Designing a minibinder against mycobacterial MsrA

The binder covered a surface made largely of loops, rich in aromatic residues and prolines, near the C-terminus of peptide methionine sulfoxide reductase MsrA from Mycobacterium sp.

Target sequence: MSDHKKAILAGGCFWGMQDLIRKQPGVVSTRVGYTGGQNDHPTYRNHPGHAESIEITYDPAQTDYRALLEFFFQIHDPTTKNRQGNDVGTSYRSAIFYVDDEQKRVALDTIADVDASGLWPGKVVTEVTPAGEFWEAEPEHQDYLERMPWGYTCHFPRPDWKLPKRADAKA

Starting binder: GPPPPPSPPPSHFKPYDDMSPEALRATLREQLEMLERALKYGAKNYSRETVERILMRIRYILERLRQ

Here is the predicted structure of the unmutated complex.
């Protein structure tokens, strides 16, 4: 069994999410897919209730879940319901699918810090829910912007959407 | 608009072909915001390759809007 950990996040079109997250320190691998919805074996054209999502495998010696969440909140707008930029629908919702109680706690703490900062354009609407089955997306969706570097994306880092460093001792 | 379809070849640009002029203009505004931030925050936050990708998307969107 690997020492690596997993995080499952949704922040809109998974092409752009994967393109940025794969480059982060401590991210070992990623895959994109569908989760949180209604049907088994969802597809790009048929995934009712699922969000386009990224599964992140990371090395806890190099990064942690809080750091990944801070980057997540920096690269997408977490204040728009069922939409990311011009992508409208529940497929493109902001969501955190936690795999244990620690991830739930860290997600809620991070959201509270984002809301308290006043740096984002509104209140966070990100769903925080237990992870269910993660359905890997079709091969053509994996690493899309590596093959199609000028392809569509609405994701970019907003360096001004940066939380001050939290004290090592949790308040 | 909907996420771009997964199509080989060409075509880094196919998803834009299905956008309305309004969606193209909204997407252009997003790419211009990305470019503005790249100029403001520099290579620390935005690599040369990222800037080149933004510029190519902008060029293509403008070509589509001229049609």

All structures and binding effects described here were computed, not measured in a laboratory.

At the start, the binder's second helix lay along target residues Tyr152 to Asp160 and also reached Asn86. Its third helix faced target Pro149 to Gly151, and its proline-rich N-terminal tail extended to target Trp15 and Tyr44.

1. The first design made A26G and R37Y in the second helix. Binder Ala26 had touched target Asn86, while binder Arg37 lay against target Phe156 and Arg158 and formed a salt bridge with Asp160. Predicted affinity was far higher, and this became the running best. In a shifted pose, the glycine backbone hydrogen-bonded to Asn86; the tyrosine kept the arginine's partners, hydrogen-bonding to Asp160, and added target Pro159. A ring with a polar tip may suit this partly nonpolar loop, though neither substitution was tested alone.

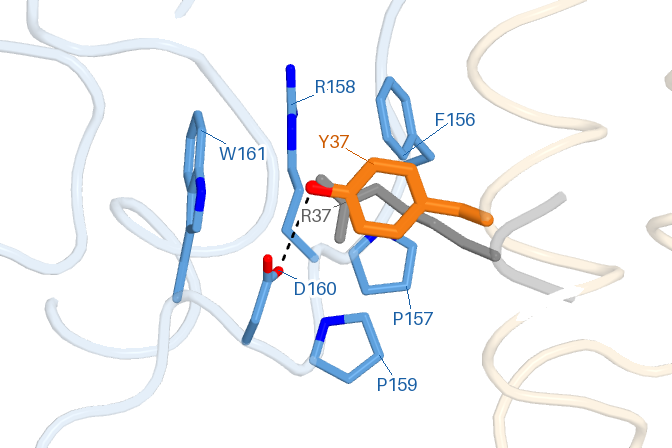
R37Y beside target Phe156 to Trp161, with the old side chain gray, the new one orange and target residues blue. In every panel, a dashed line is a polar contact in that particular model; only those that persist from model to model count as bonds in the text.

2. Next came P6A in the tail, where proline now touched target Trp150, and N45Y in the loop after the second helix, where asparagine met target Pro159. The design scored slightly above the running best and replaced it. The pose moved, the alanine had no lasting contact, and the tyrosine rested on Pro159. Aromatic rings often pack well against proline, which may explain the small gain.

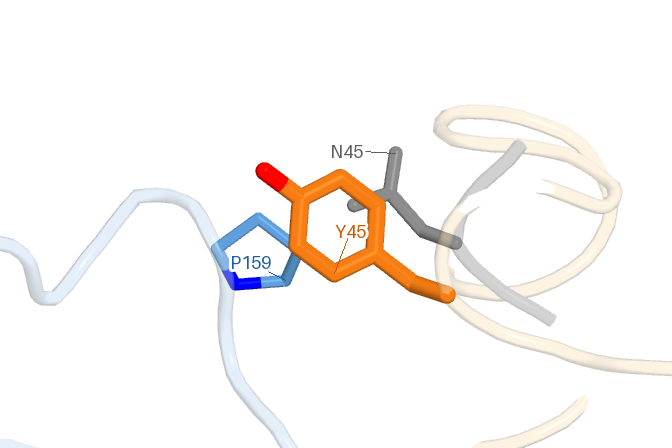
N45Y beside target Pro159.

3. P8G replaced a tail proline touching target Trp150, and Y41F took the hydroxyl from a second-helix tyrosine on target Pro159. Computed binding was essentially unchanged, and the design was set aside. The glycine lost the contact, while the phenylalanine lay against target Pro159 and Asp160, suggesting that the hydroxyl was dispensable.

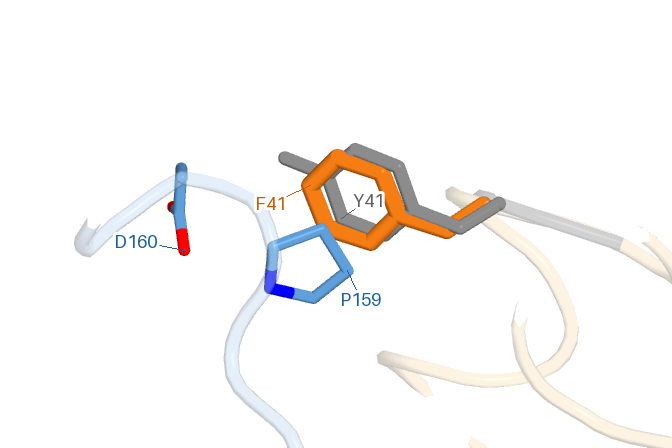
Y41F with target Pro159 and Asp160.

4. P8G returned with P9K and E30I. Binder Pro8 had touched target Trp150, the next proline had no steady partner, and the second-helix glutamate hydrogen-bonded to target Asn86. Computed binding went up slightly, and all three were carried forward. Neither new tail residue held the target, but the isoleucine settled against target Gly85 and Cys154. Nonpolar packing plausibly served better here than the hydrogen bond.

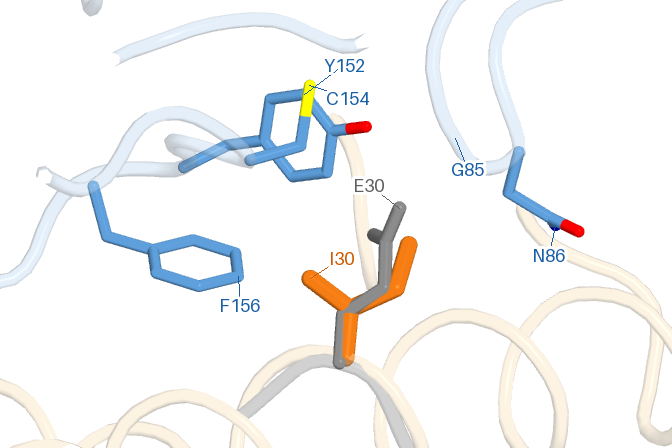
E30I among target Gly85, Asn86, Tyr152, Cys154 and Phe156.

5. T27S altered a second-helix threonine lying on target Tyr152, and Y45H the loop tyrosine on target Pro159. The design scored level with the running best, which stayed. In a shifted pose, the serine only grazed target Asn86 and Tyr152, while the histidine retained Pro159. A smaller ring seemed adequate there.

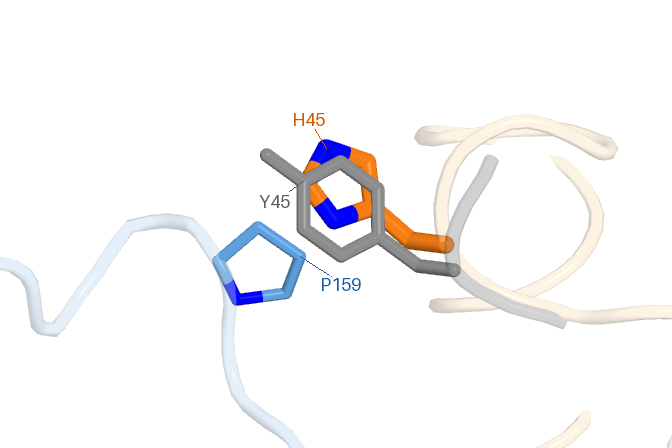
Y45H next to target Pro159.

6. T27W, Y41H and Y46W came together. The threonine had touched target Tyr152, and binder Tyr41 target Pro159 and Asp160; the binder's loop residue Tyr46 met target Phe156 and Pro157, hydrogen-bonding to the latter's backbone. Predicted affinity was far lower. Although binder Trp27 gained a hydrogen bond to the target's Thr153 backbone, the histidine lost Asp160 and binder Trp46 kept only Phe156. Losing the Pro157 bond was one plausible cause among several.

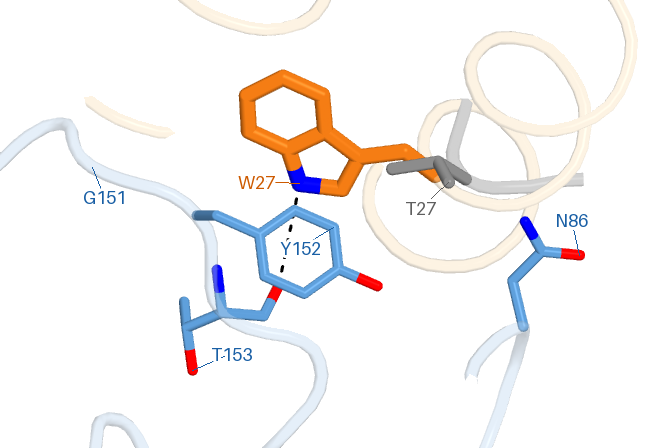
T27W with target Asn86 and Gly151 to Thr153.

7. M34V shortened a second-helix methionine spanning target Thr153, Cys154 and Phe156. R53W replaced a third-helix arginine on target Pro149 and Trp150, near the like charge of target Lys23. The pair was predicted to diminish binding. The tryptophan preserved the packing without the charge, but the valine reached only Phe156. Its shorter reach and poorer helix propensity made valine the likelier cause.

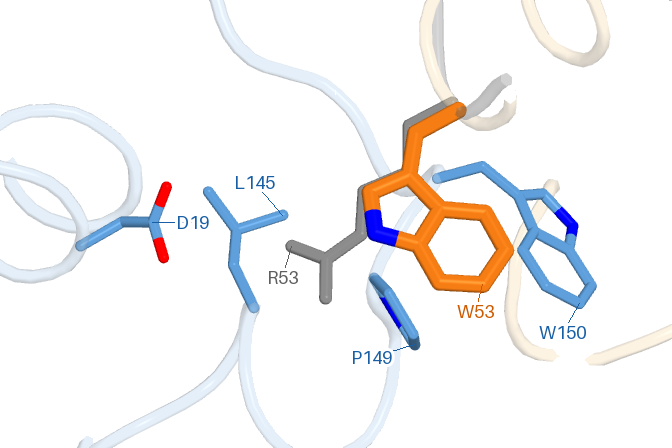
R53W among target Asp19, Leu145, Pro149 and Trp150.

8. Y37M and Y45L exchanged two rings for aliphatic chains. Binder Tyr37 had covered target Phe156 and Arg158 to Asp160, and binder Tyr45 shared Pro159. Computed binding went down sharply. The pose changed, and although the leucine still met Pro159, the methionine held only Phe156 and offered no hydrogen bond to Asp160. This again suggested, without isolating it, the value of tyrosine at position 37.

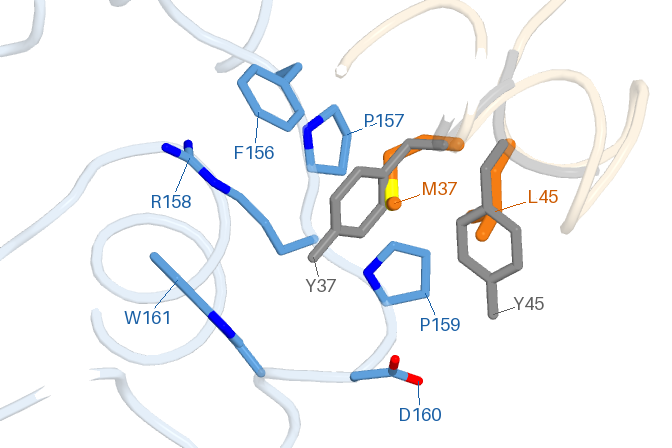
Y37M and Y45L along target Phe156 to Trp161.

9. T27H was paired with Y45H, at positions touching target Tyr152 and Pro159, respectively. The design scored slightly below the running best. Both contacts survived and binder His27 added target Asn86, so the local contacts did not explain the dip.

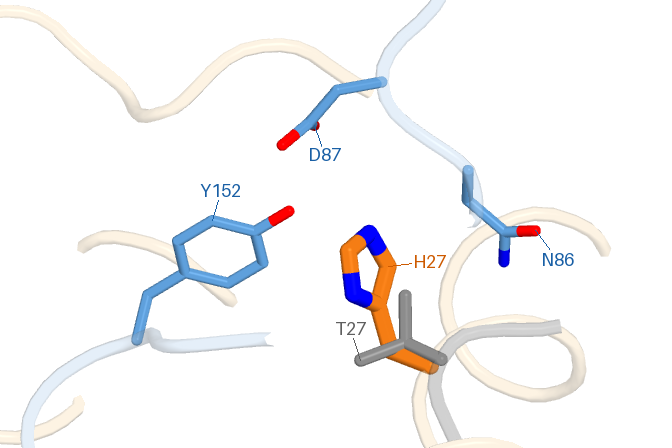
T27H near target Asn86, Asp87 and Tyr152.

10. P10G replaced a tail proline against target Glu140 and Tyr144, and T27Q the threonine on target Tyr152. Predicted affinity hardly moved, and neither was kept. The glycine merely brushed target Met148, while the glutamine added a hydrogen bond to Tyr152. Either the effects cancelled or both were small.

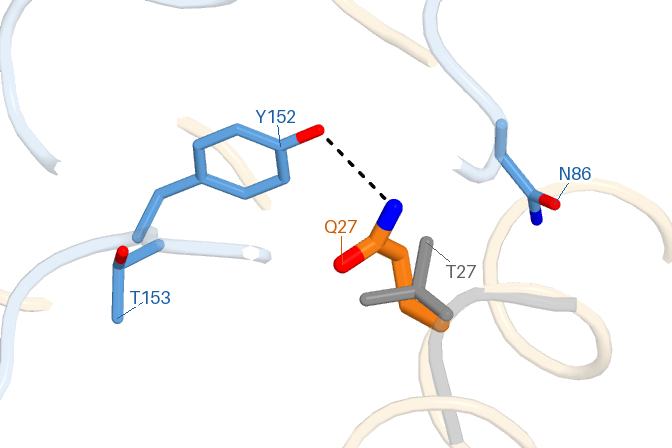
T27Q with target Asn86, Tyr152 and Thr153.

11. H12P changed a tail histidine lying on target Met148 to Trp150, and Y41F the tyrosine on target Pro159 and Asp160. Computed binding stayed about the same, leaving the running best in place. The phenylalanine kept both partners, while in a new pose the proline met target Trp15, Glu140, His141 and Tyr144. The tail apparently had several comparable resting places.

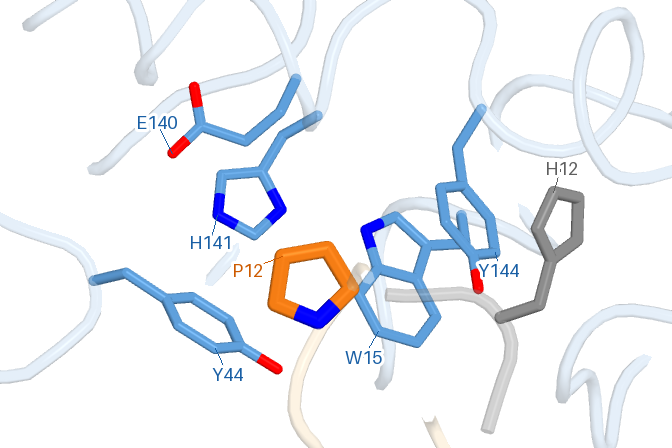
H12P, with the old binder laid onto the new pose, near target Trp15, Tyr44, Glu140, His141 and Tyr144.

12. A23N and R57T followed. The second-helix alanine had hydrogen-bonded through its backbone to target Asn86, and the third-helix arginine had bonded to the backbone of target Pro149 and Gly151. Predicted affinity was lower. The asparagine preserved the Asn86 bond, but the threonine only skimmed target Trp150, probably being too short to reach the arginine's partners.

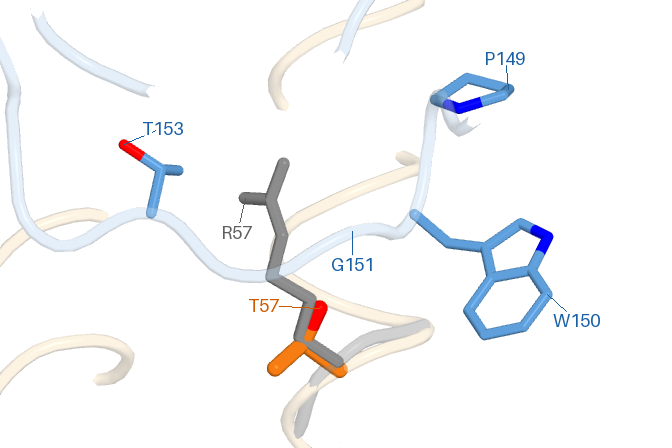
R57T facing target Pro149 to Gly151 and Thr153.

13. Y41S removed the ring on target Pro159 and Asp160, and R57Q replaced the arginine bridging target Pro149 and Gly151. The design scored far below the running best. The binder shifted, its serine scarcely reached Pro159, and its glutamine bonded only to Gly151. Weakening both ends of this target loop together could account for the large loss.

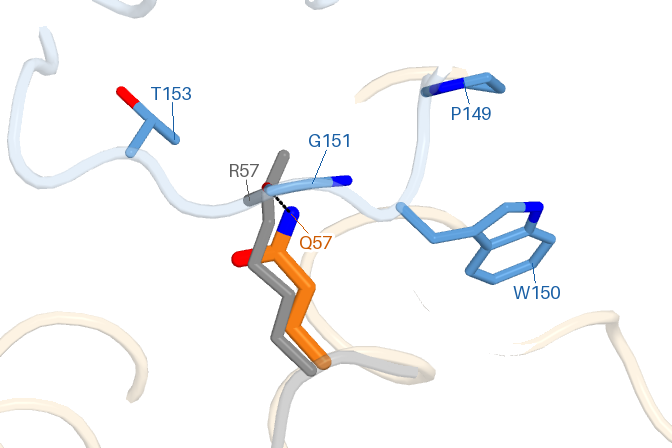
R57Q facing target Pro149 to Gly151 and Thr153.

14. M19L changed a loop methionine on target Tyr152, and I30L the isoleucine on target Gly85 and Cys154. Together they were predicted to diminish binding. In the altered pose, binder Leu19 had no stable contact and binder Leu30 kept only Cys154. Side-chain shape seemed to matter beyond hydrophobicity at one or both sites.

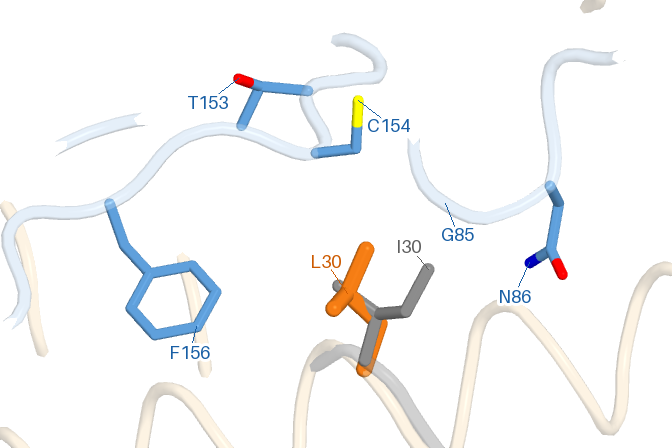
I30L among target Gly85, Asn86, Thr153, Cys154 and Phe156.

15. A23G accompanied two reversions, I30E and Y45N. On the target, the alanine had bonded to Asn86, the isoleucine touched Gly85 and Cys154, and the tyrosine touched Pro159. Computed binding went down. The pose shifted and the glycine lost its contact, while the glutamate hydrogen-bonded to Asn86 and the asparagine stayed on Pro159. As in designs 2 and 4, broader nonpolar packing appeared preferable.

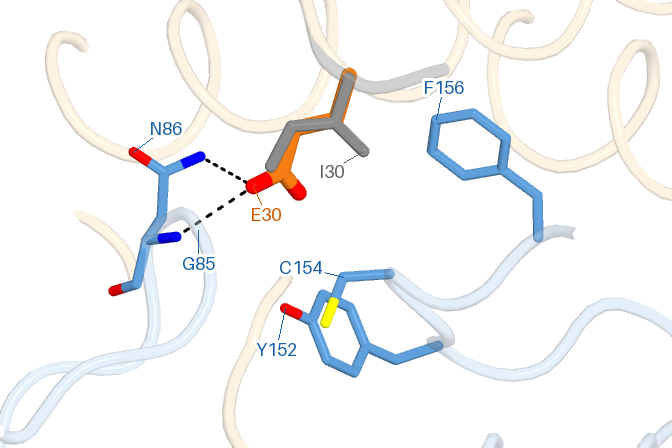
I30E among target Gly85, Asn86, Tyr152, Cys154 and Phe156.

16. A23G and T27S trimmed the alanine bonded to target Asn86 and the threonine on target Tyr152. Predicted affinity was about the same, and the running best stood. The glycine kept the backbone bond, and the serine lightly touched both target residues. Neither lost methyl group seemed important, which pointed to the reversions as the cause of the previous drop.

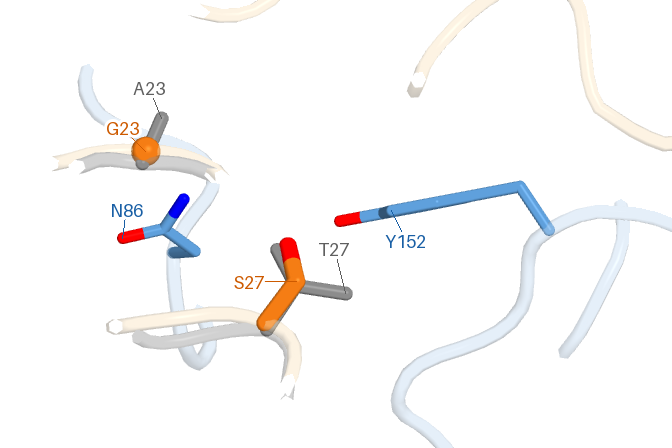
T27S and A23G beside target Asn86 and Tyr152.

The best overall was design 4, carrying P6A, P8G, P9K, A26G, E30I, R37Y and N45Y. Its predicted affinity was far higher than the starting binder's, and its interface was modelled with confidence.

Final binder: GPPPPASGKPSHFKPYDDMSPEALRGTLRIQLEMLEYALKYGAKYYSRETVERILMRIRYILERLRQ

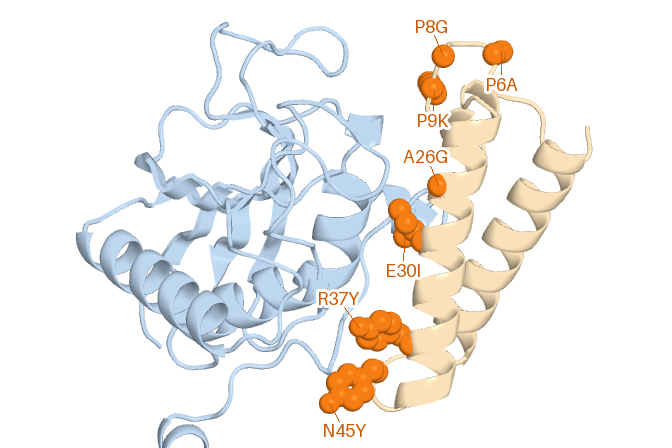
The whole final complex, with the target pale blue, the binder pale orange and side chains that differ from the start as orange spheres.

The predictions favored a binder that gripped the target loop from Pro149 to Asp160 along its length. At the Asp160 end they favored binder rings: Tyr37 hydrogen-bonding to target Asp160, Tyr46 bonding to the target's Pro157 backbone, tyrosine or phenylalanine at 41, and tyrosine or perhaps histidine at 45. In the middle they favored the nonpolar shapes of binder Ile30 and Met34 around target Cys154, with binder Met19 on target Tyr152. At the other end they favored the long reach of binder Arg57 to the target backbone.

Binder positions 23 and 27 accepted small residues, and the tail's contacts changed too readily to look essential. The substitutions to avoid were those that removed the rings, shortened Met34 or Arg57, reshaped Met19 or Ile30, or gave up the Tyr46 hydroxyl. Because substitutions always came in groups, each of these preferences remained an inference.